The target is a single-stranded DNA-binding protein from Nocardiaceae: MAEAPDPDRENPAAYEVLSERDFALLVKDPDSAVGRKIVLFGVVTQFDAATGTRQFRADTGPIQLESAYAYNQNTAVEARDAALVADVVEDDVVKMYVEVGGSVSYDTQIGGRTTVPGVIVNMIEIVD

The starting binder is a nanobody of 112 residues: EVQLVESGGGLVQAGGSLRLSCVASGITKSGPFMAWYRQPPGNERDWVATIGTSSTWYADSVKGRFTVSRDNAKNTLYLQMNSLEPEDTATYYCWDGYYDIWGQGTLVTVSS

Backbone model:
């Protein structure tokens, strides 16, 4: 069954800019926000063979911060198309237009599990 | 200071064509995404087209009639509008994704 067309996927204005409070509420229960289009800012913390060709991890937030180290929400990010992130590397500061994908869980090196919000990137800018 | 300035709007009869330009000034960097929007009289601003590094996307209402393009050497975004219809009447706005800024708009009036 083919995925339904989304006429707003490349419409930047369809993406909601959240307050810090609304973002905090969203990340408490990402599964309830699946399909919401939002704007996220962040710093890429891991983008390598272990994450994949279009999957990476980032520390994110809903507003642009002056310091990359201030972003504090660990987020699993998947690009809708690998070409979107061909020039993105670890430590890049980014602005992303994302669709919330729900909760993502993965095993850590120390044997525990981590659950974070997951998002799908439809448009991305590398910013200063 | 970064500014976007649209031009090329005017009065045109249905079936006609116009080419809009959006010149960016004061920029030191550019990102991959820019877009055109339009605001019909008394209505909300509607998305028209987005351009990225190697792809373009269009609202269904303008597909096949409008073409977005850009000339990075001139820091200029274009919108070629063909087969214009009265419902295309609107103020057209340019948007830059890197700076998240808008131009002042240029008015297009399509008469029947």
């Amino acid at each position: 069954m083919a995925e339904a067309p989304d006429p707003d996927r490349e419409n930047p204005a369809a993406y909601e800019v959240l307050s810090e409070r609304d973002f905090a509420l969203l990340v408490k229960d990402p599964d309830s926000a699946v399909g919401r289009k939002i704007v996220l800012f962040g710093v890429v913390t891991q983008f390598d063979a272990a994450t994949g060709t279009r999957q990476f991890r980032a520390d994110t937030g809903p507003i642009q911060l002056e310091s990359a180290y201030a972003y504090n929400q660990n987020t699993a990010v998947e690009a809708r198309d690998a070409a979107l992130v061909a020039d993105v590397v670890e430590d890049d500061v980014v602005k992303m237009y994302v669709e919330v994908g729900g909760s993502v869980s993965y095993d850590t090196q120390i044997g525990g599990r981590t659950t974070v919000p997951g998002v799908i990137v439809n448009m991305i800018e590398i910013v200063d | 200071e970064v500014q976007l300035v649209e031009s090329g709007g005017g009065l045109v009869q249905a079936g006609g064509s116009l080419r809009l330009s959006c010149v960016a000034s004061g920029i030191t960097k550019s990102g991959p995404f820019m877009a055109w929007y339009r605001q019909p009289p008394g209505n909300e601003r509607d998305w028209v087209a987005t351009i990225g590094t190697s792809s373009t996307w269009y609202a269904d209402s303008v597909k096949g009639r409008f073409t977005v393009s850009r000339d990075n050497a001139k820091n200029t975004l274009y919108l070629q509008m063909n087969s214009l219809e009265p419902e295309d009447t609107a103020t057209y706005y340019c948007w830059d994704g890197y700076y998240d800024i808008w131009g002042q708009g240029t008015l297009v009036t399509v008469s029947s």

Numbering is sequential along each chain and follows no antibody scheme. The site combines the target's E10 to A13 stretch, helical L84, strand residues K95 and Y97, and the C-terminal segment from N122 to D128.

At the start, binder Y37, W47, T50 and W57 meet the E10 to A13 stretch, while CDR1 and Y98 of CDR3 lie along the C-terminal segment. Also in CDR3, W95 rests on target P12 and Y97, and D100 pairs with target K95. All structures and changes in binding here come from computation, not measurement. Each variant is built on the best design so far, called the template.

## Variant 1: G31Y/P32V

Carrying G31Y/P32V, the modelled complex appears less stable than the template. In CDR1, G31 grazes target E125, whereas Y31 finds no lasting partner, and V32 lies against E125 as proline does. The added bulk brings no new contact, though neither mutation can be blamed alone.

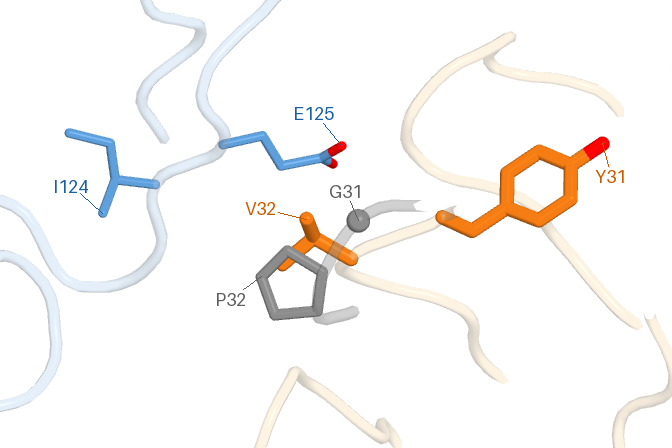
G31Y/P32V near target I124 and E125, with old side chains gray, new ones orange and target residues blue. Here and below, any dashes link polar atoms that lie close in one sampled model; the text counts only contacts that most of the models share.

## Variant 2: G97S

The predicted outcome of G97S is a strongly destabilized complex. Binder G97, in CDR3, lightly brushes target K95, Y97 and E125, and with serine there is no reliable binding pose. In this template, the loop may lack room for the side chain.

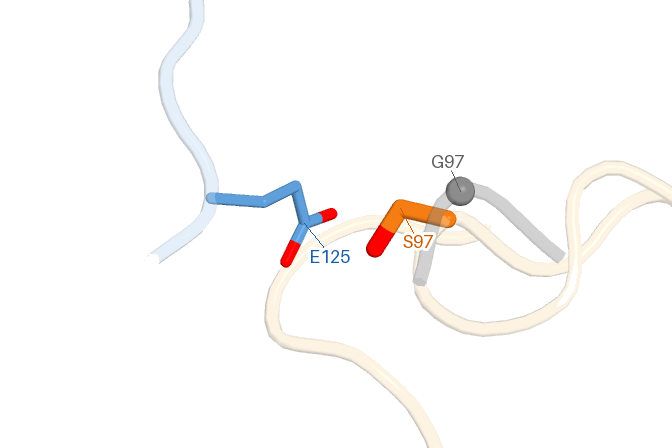
G97S overlaid on the template's pose, beside target E125.

## Variant 3: T50I

Swap in T50I and the nanobody is predicted to bind far more weakly. T50, in CDR2, hydrogen-bonds to the backbone of target E10. Isoleucine is similarly branched but has no hydroxyl, which may be why the variant cannot be placed with confidence.

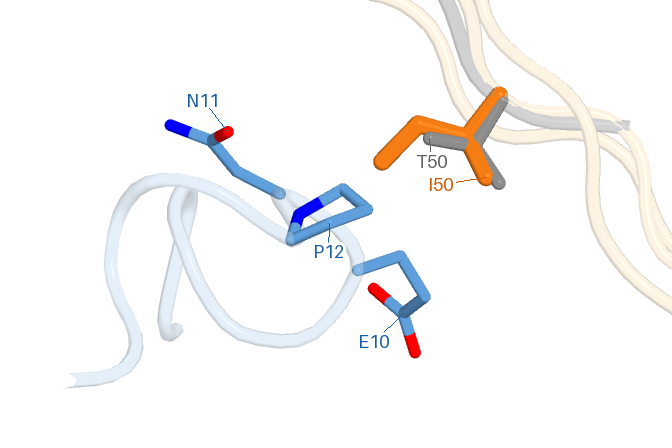
T50I overlaid on the template's pose, with target E10, N11 and P12.

## Variant 4: D100H

With D100H, the computed complex looks much less stable than the template. Binder D100 forms a salt bridge with target K95, while the histidine variant has no dependable pose. Losing the negative charge could be responsible, as could fitting a ring into CDR3.

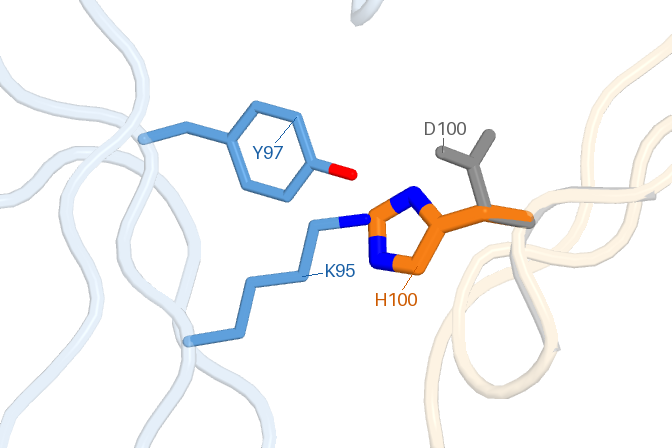
D100H overlaid on the template's pose, with target K95 and Y97.

## Variant 5: K29G

K29G is predicted to destabilize the complex severely. K29, in CDR1, lies against target D128 and forms a salt bridge with it. Glycine leaves the docking uncertain, plausibly because it removes both reach and positive charge beside the target's acidic end.

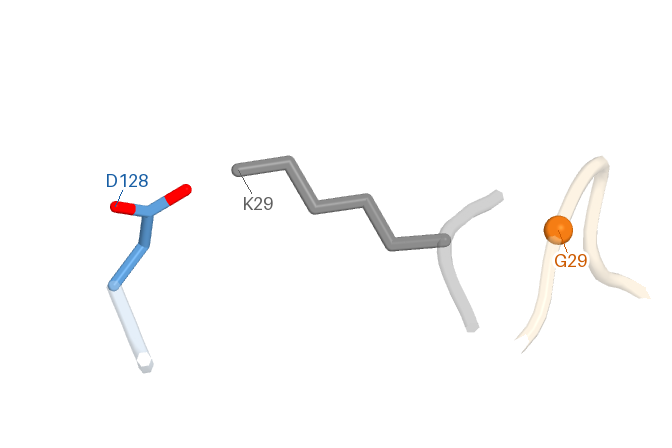
K29G beside target D128.

## Variant 6: P32S

Swap in P32S and the expected result is a stronger binder. Binder P32 simply rests on target E125, whereas S32 makes a backbone hydrogen bond to it. Binder K29 also trades its packing on target D128 for a hydrogen bond to the I126 backbone. Removing proline's ring may let CDR1 align better with this strand. The template now carries P32S.

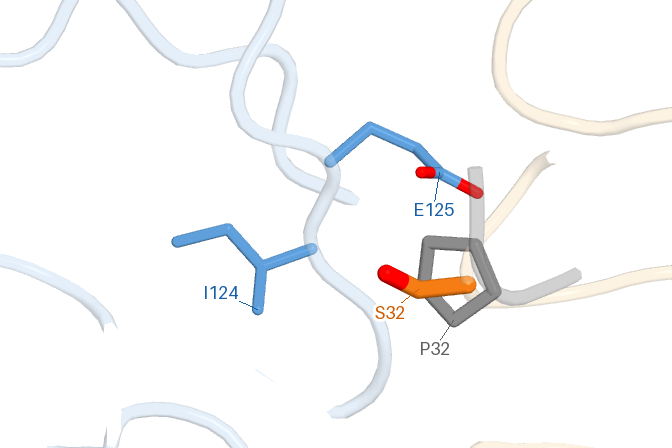
P32S with target I124 and E125.

## Variant 7: Y98F

Carrying Y98F, the modelled complex appears far less stable than the template. Binder Y98 leans on target V127, and phenylalanine should be able to do the same, yet no convincing pose emerges. Only a hydroxyl is removed, and this template's contacts do not explain so large a loss.

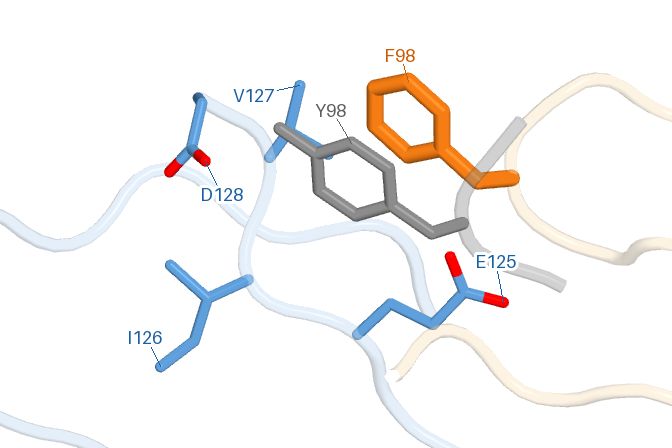
Y98F with target E125 through D128.

## Variant 8: G97A

The computed effect of G97A is a sharp destabilization. Binder G97 only skims target E125, and the alanine variant has no well-defined placement. Even a methyl group may crowd this template's interface or disturb the shape of CDR3.

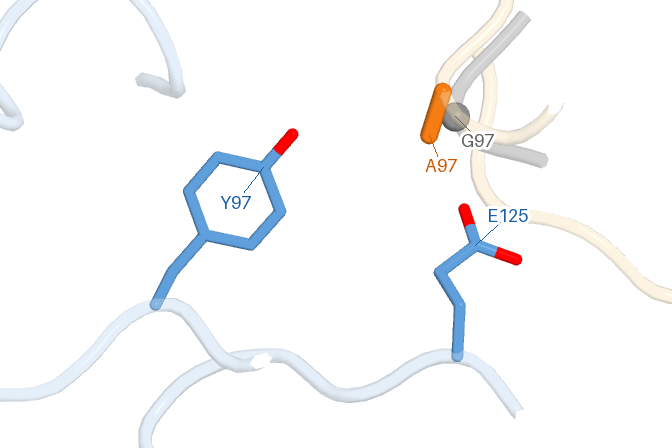
Binder G97A with target Y97 and E125.

## Variant 9: F33L

Introduce F33L and predicted binding strengthens. In CDR1, F33 contacts target L84, M123 and I124, while L33 sits against Y97, M123 and E125 and keeps the backbone hydrogen bond to E125. Binder W57 now reaches target L84, and binder G97 gains a backbone hydrogen bond to target K95.

The smaller hydrophobic side chain seems to let its neighbors settle differently. The gain comes despite losing the bond from binder S32 to target E125 and the salt bridge from binder D100 to target K95, so neither is indispensable. F33L joins P32S in the template.

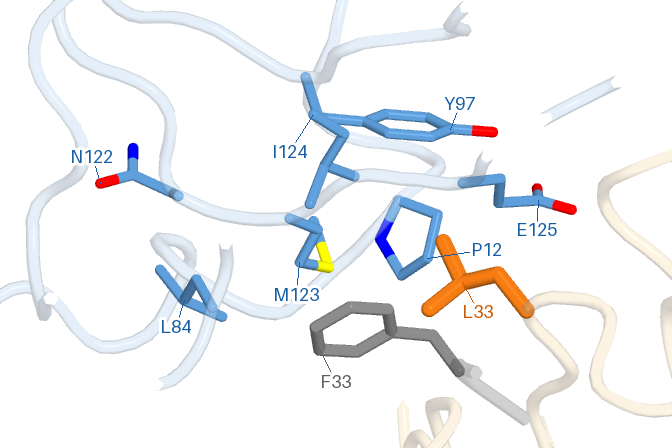
F33L among target L84, Y97, M123, I124 and E125.

## Variant 10: W57K/G97W

With W57K/G97W, the predicted complex is far less stable than the template. Binder W57 spans target E10, L84 and M123, and binder G97 bonds through the backbone to target K95. The variant has no trustworthy pose. Lysine gives up a broad aromatic surface and tryptophan may overfill the space at binder position 97, but the effects cannot be separated.

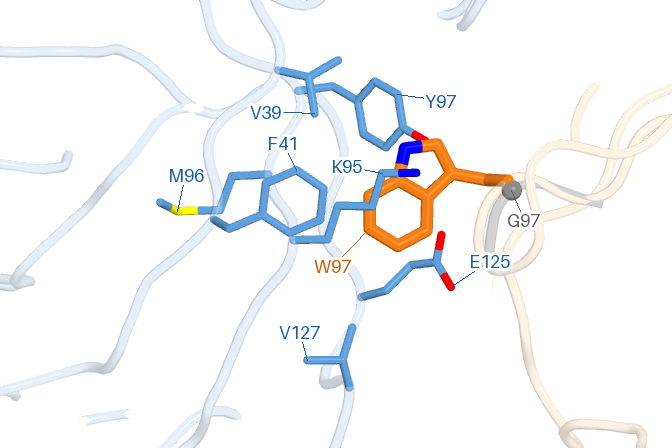
Binder G97W overlaid on the template's pose, near target V39, F41, K95, Y97 and E125.

## Variant 11: Y98R

Y98R leaves the computed stability about unchanged. Binder Y98 rests on target V127 and hydrogen-bonds to its backbone, whereas R98 makes a backbone hydrogen bond to target E125. The exchange appears roughly even, and the template keeps tyrosine.

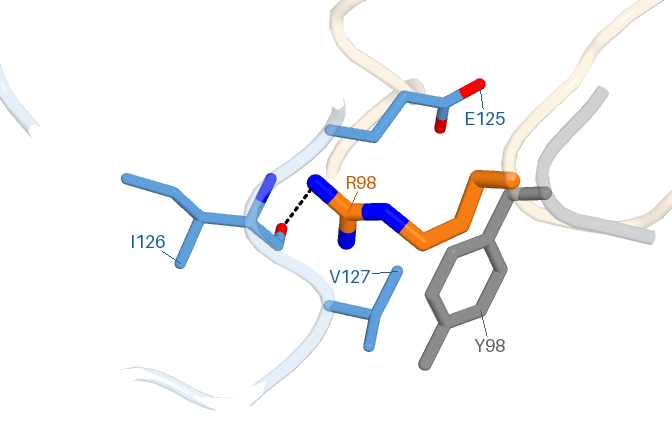
Y98R with target E125, I126 and V127.

## Variant 12: G97F

Swap in G97F and a much weaker binder is predicted. The template has a backbone hydrogen bond from binder G97 to target K95, but the variant finds no clear docking position. Here the large ring is the only change, which suggests that this spot cannot hold such bulk.

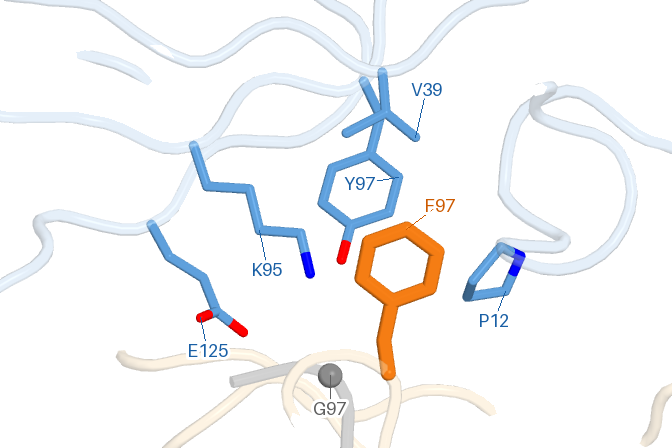
Binder G97F with target P12, V39, K95, Y97 and E125.

## Variant 13: T50F/W57V

Carrying T50F/W57V, the modelled complex appears much less stable than the template. Phenylalanine cannot replace the hydroxyl bond from binder T50 to the target E10 backbone, and valine is probably too short to cover target E10, L84 and M123 as W57 does. Either CDR2 change could account for the lack of a reliable pose.

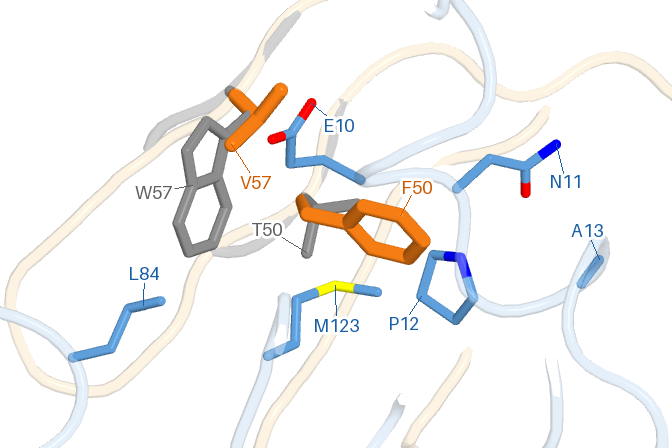
T50F/W57V overlaid on the template's pose, with target E10 through A13, L84 and M123.

## Variant 14: T50E

The predicted outcome of T50E is a large loss of stability. Binder T50 donates a hydrogen bond to the target E10 backbone, while the glutamate variant cannot be confidently docked. A carboxylate cannot donate that bond and may repel E10. Taken together, the mutations here suggest a need for a small hydrogen-bond donor.

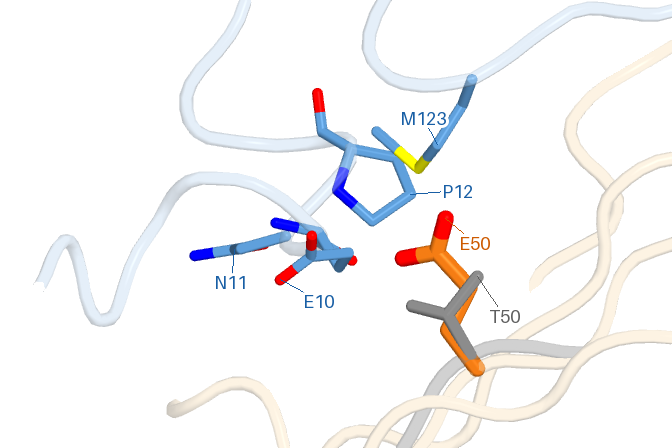
T50E overlaid on the template's pose, with target E10, N11, P12 and M123.

## Variant 15: K29R/Y98R

Put in K29R/Y98R and the nanobody is expected to bind much like the template. Binder K29 hydrogen-bonds to the target I126 backbone, whereas R29 only grazes I126 and D128. Binder R98 lacks tyrosine's hydrogen bond to target V127 but still lies against it, and makes a backbone bond to E125. Keeping a positive charge at position 29 may be why arginine is tolerated where glycine is not. Neither mutation is kept.

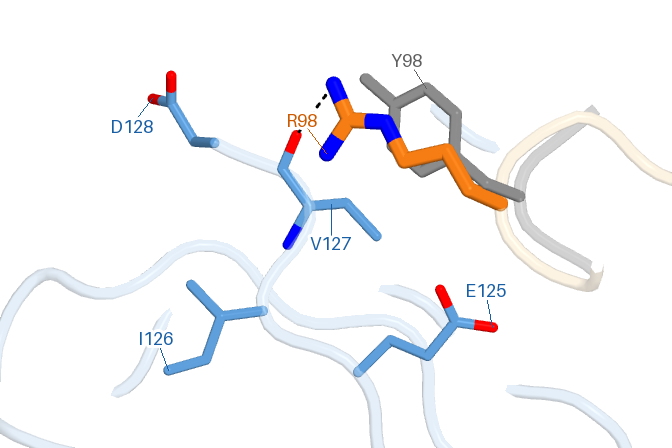
Y98R with target E125 through D128.

## Variant 16: L33A

With L33A, the computed complex looks far less stable than the template. Binder L33 fits against target Y97, M123 and E125, and alanine yields no credible pose. The backbone bond to E125 remains chemically possible, so lost hydrophobic filling is the likelier cause.

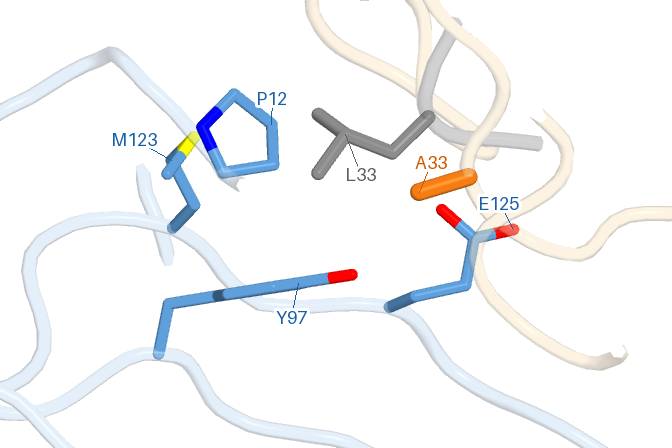
L33A with target P12, Y97, M123 and E125.

## Variant 17: T53S/G97S

T53S/G97S is predicted to stabilize the complex. Position 53, in CDR2, has no steady contact before or after. Binder S97 keeps glycine's backbone bond to target K95, adds hydrogen bonds to target K95, Y97 and E125, and packs against that tyrosine. Binder L33 loses its packing on E125. Both mutations enter the template.

The contacts point to S97, a small hydroxyl among polar partners, but T53S may also contribute. G97S alone is strongly unfavorable in the starting design, so its effect appears to depend on its surroundings. Perhaps F33L makes room, although no variant isolates that link.

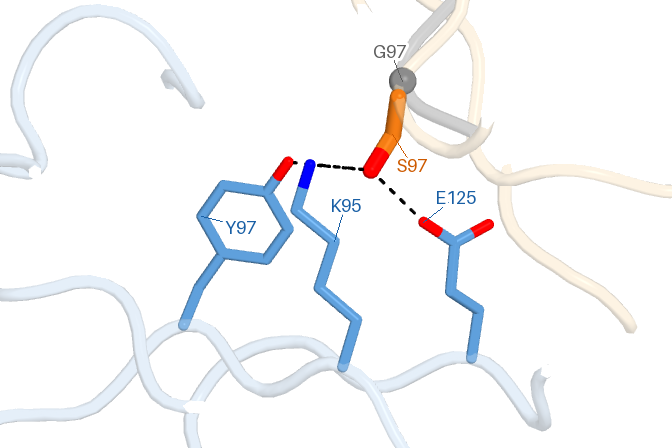
Binder G97S with target K95, Y97 and E125.

## Variant 18: W95L

Swap in W95L and predicted binding becomes far weaker. Binder W95 covers target P12 and Y97, whereas L95 scarcely reaches P12, and binder S97 loses its hydrogen bonds to target Y97 and E125. New packing by binder L33 on target P12 and E125, and by binder Y37 on target N11, does not compensate. The broad indole ring probably supports the neighboring polar network as well as filling space, and it stays.

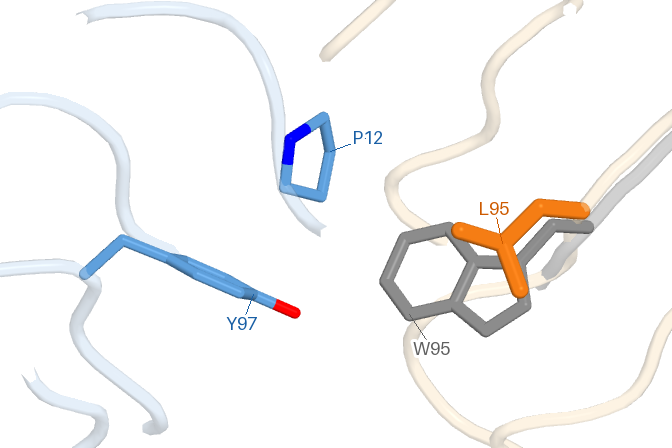
Binder W95L with target P12 and Y97.

## What the target asks of a binder

The best design carries P32S/F33L/T53S/G97S, has a confidently modelled interface, and is predicted to bind far better than the start: EVQLVESGGGLVQAGGSLRLSCVASGITKSGSLMAWYRQPPGNERDWVATIGSSSTWYADSVKGRFTVSRDNAKNTLYLQMNSLEPEDTATYYCWDSYYDIWGQGTLVTVSS

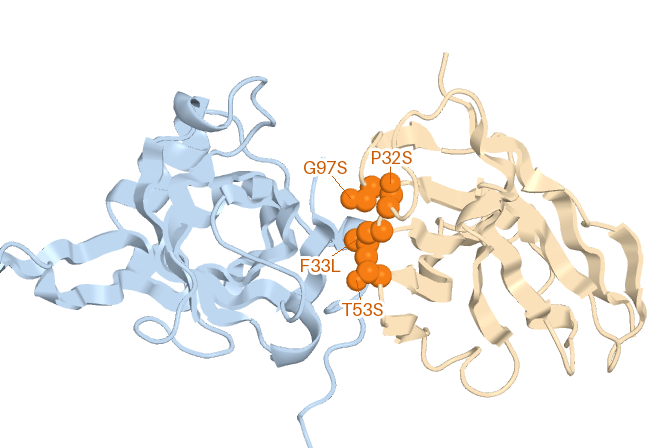
The whole final complex, with the target pale blue, the binder pale orange and side chains that differ from the start as orange spheres.

Against the target's E10 to A13 stretch, the predictions favor a small hydroxyl at binder position 50, flanked by aromatic residues. Binder W95 bridges target P12 and Y97, and W57 covers target E10, L84 and M123, though W57 is only mutated alongside other positions. Binder A35, Y37 and W47 also contact this stretch but remain untested.

Along the target's C-terminal segment, the predictions favor a mid-sized hydrophobic residue at binder position 33, serine over proline at 32, and a long positive side chain at 29. Position 98 accepts tyrosine or arginine. With the other final mutations present, a serine at binder position 97 links target K95, Y97 and E125.

The predictions disfavor bulky rings at binder position 97, hydrophobic or acidic replacements for T50, and the truncations K29G, L33A and W95L. D100H, Y98F and G97A also fare poorly, but each is tested only on an earlier template, and a mutation's effect can change as its neighbors change.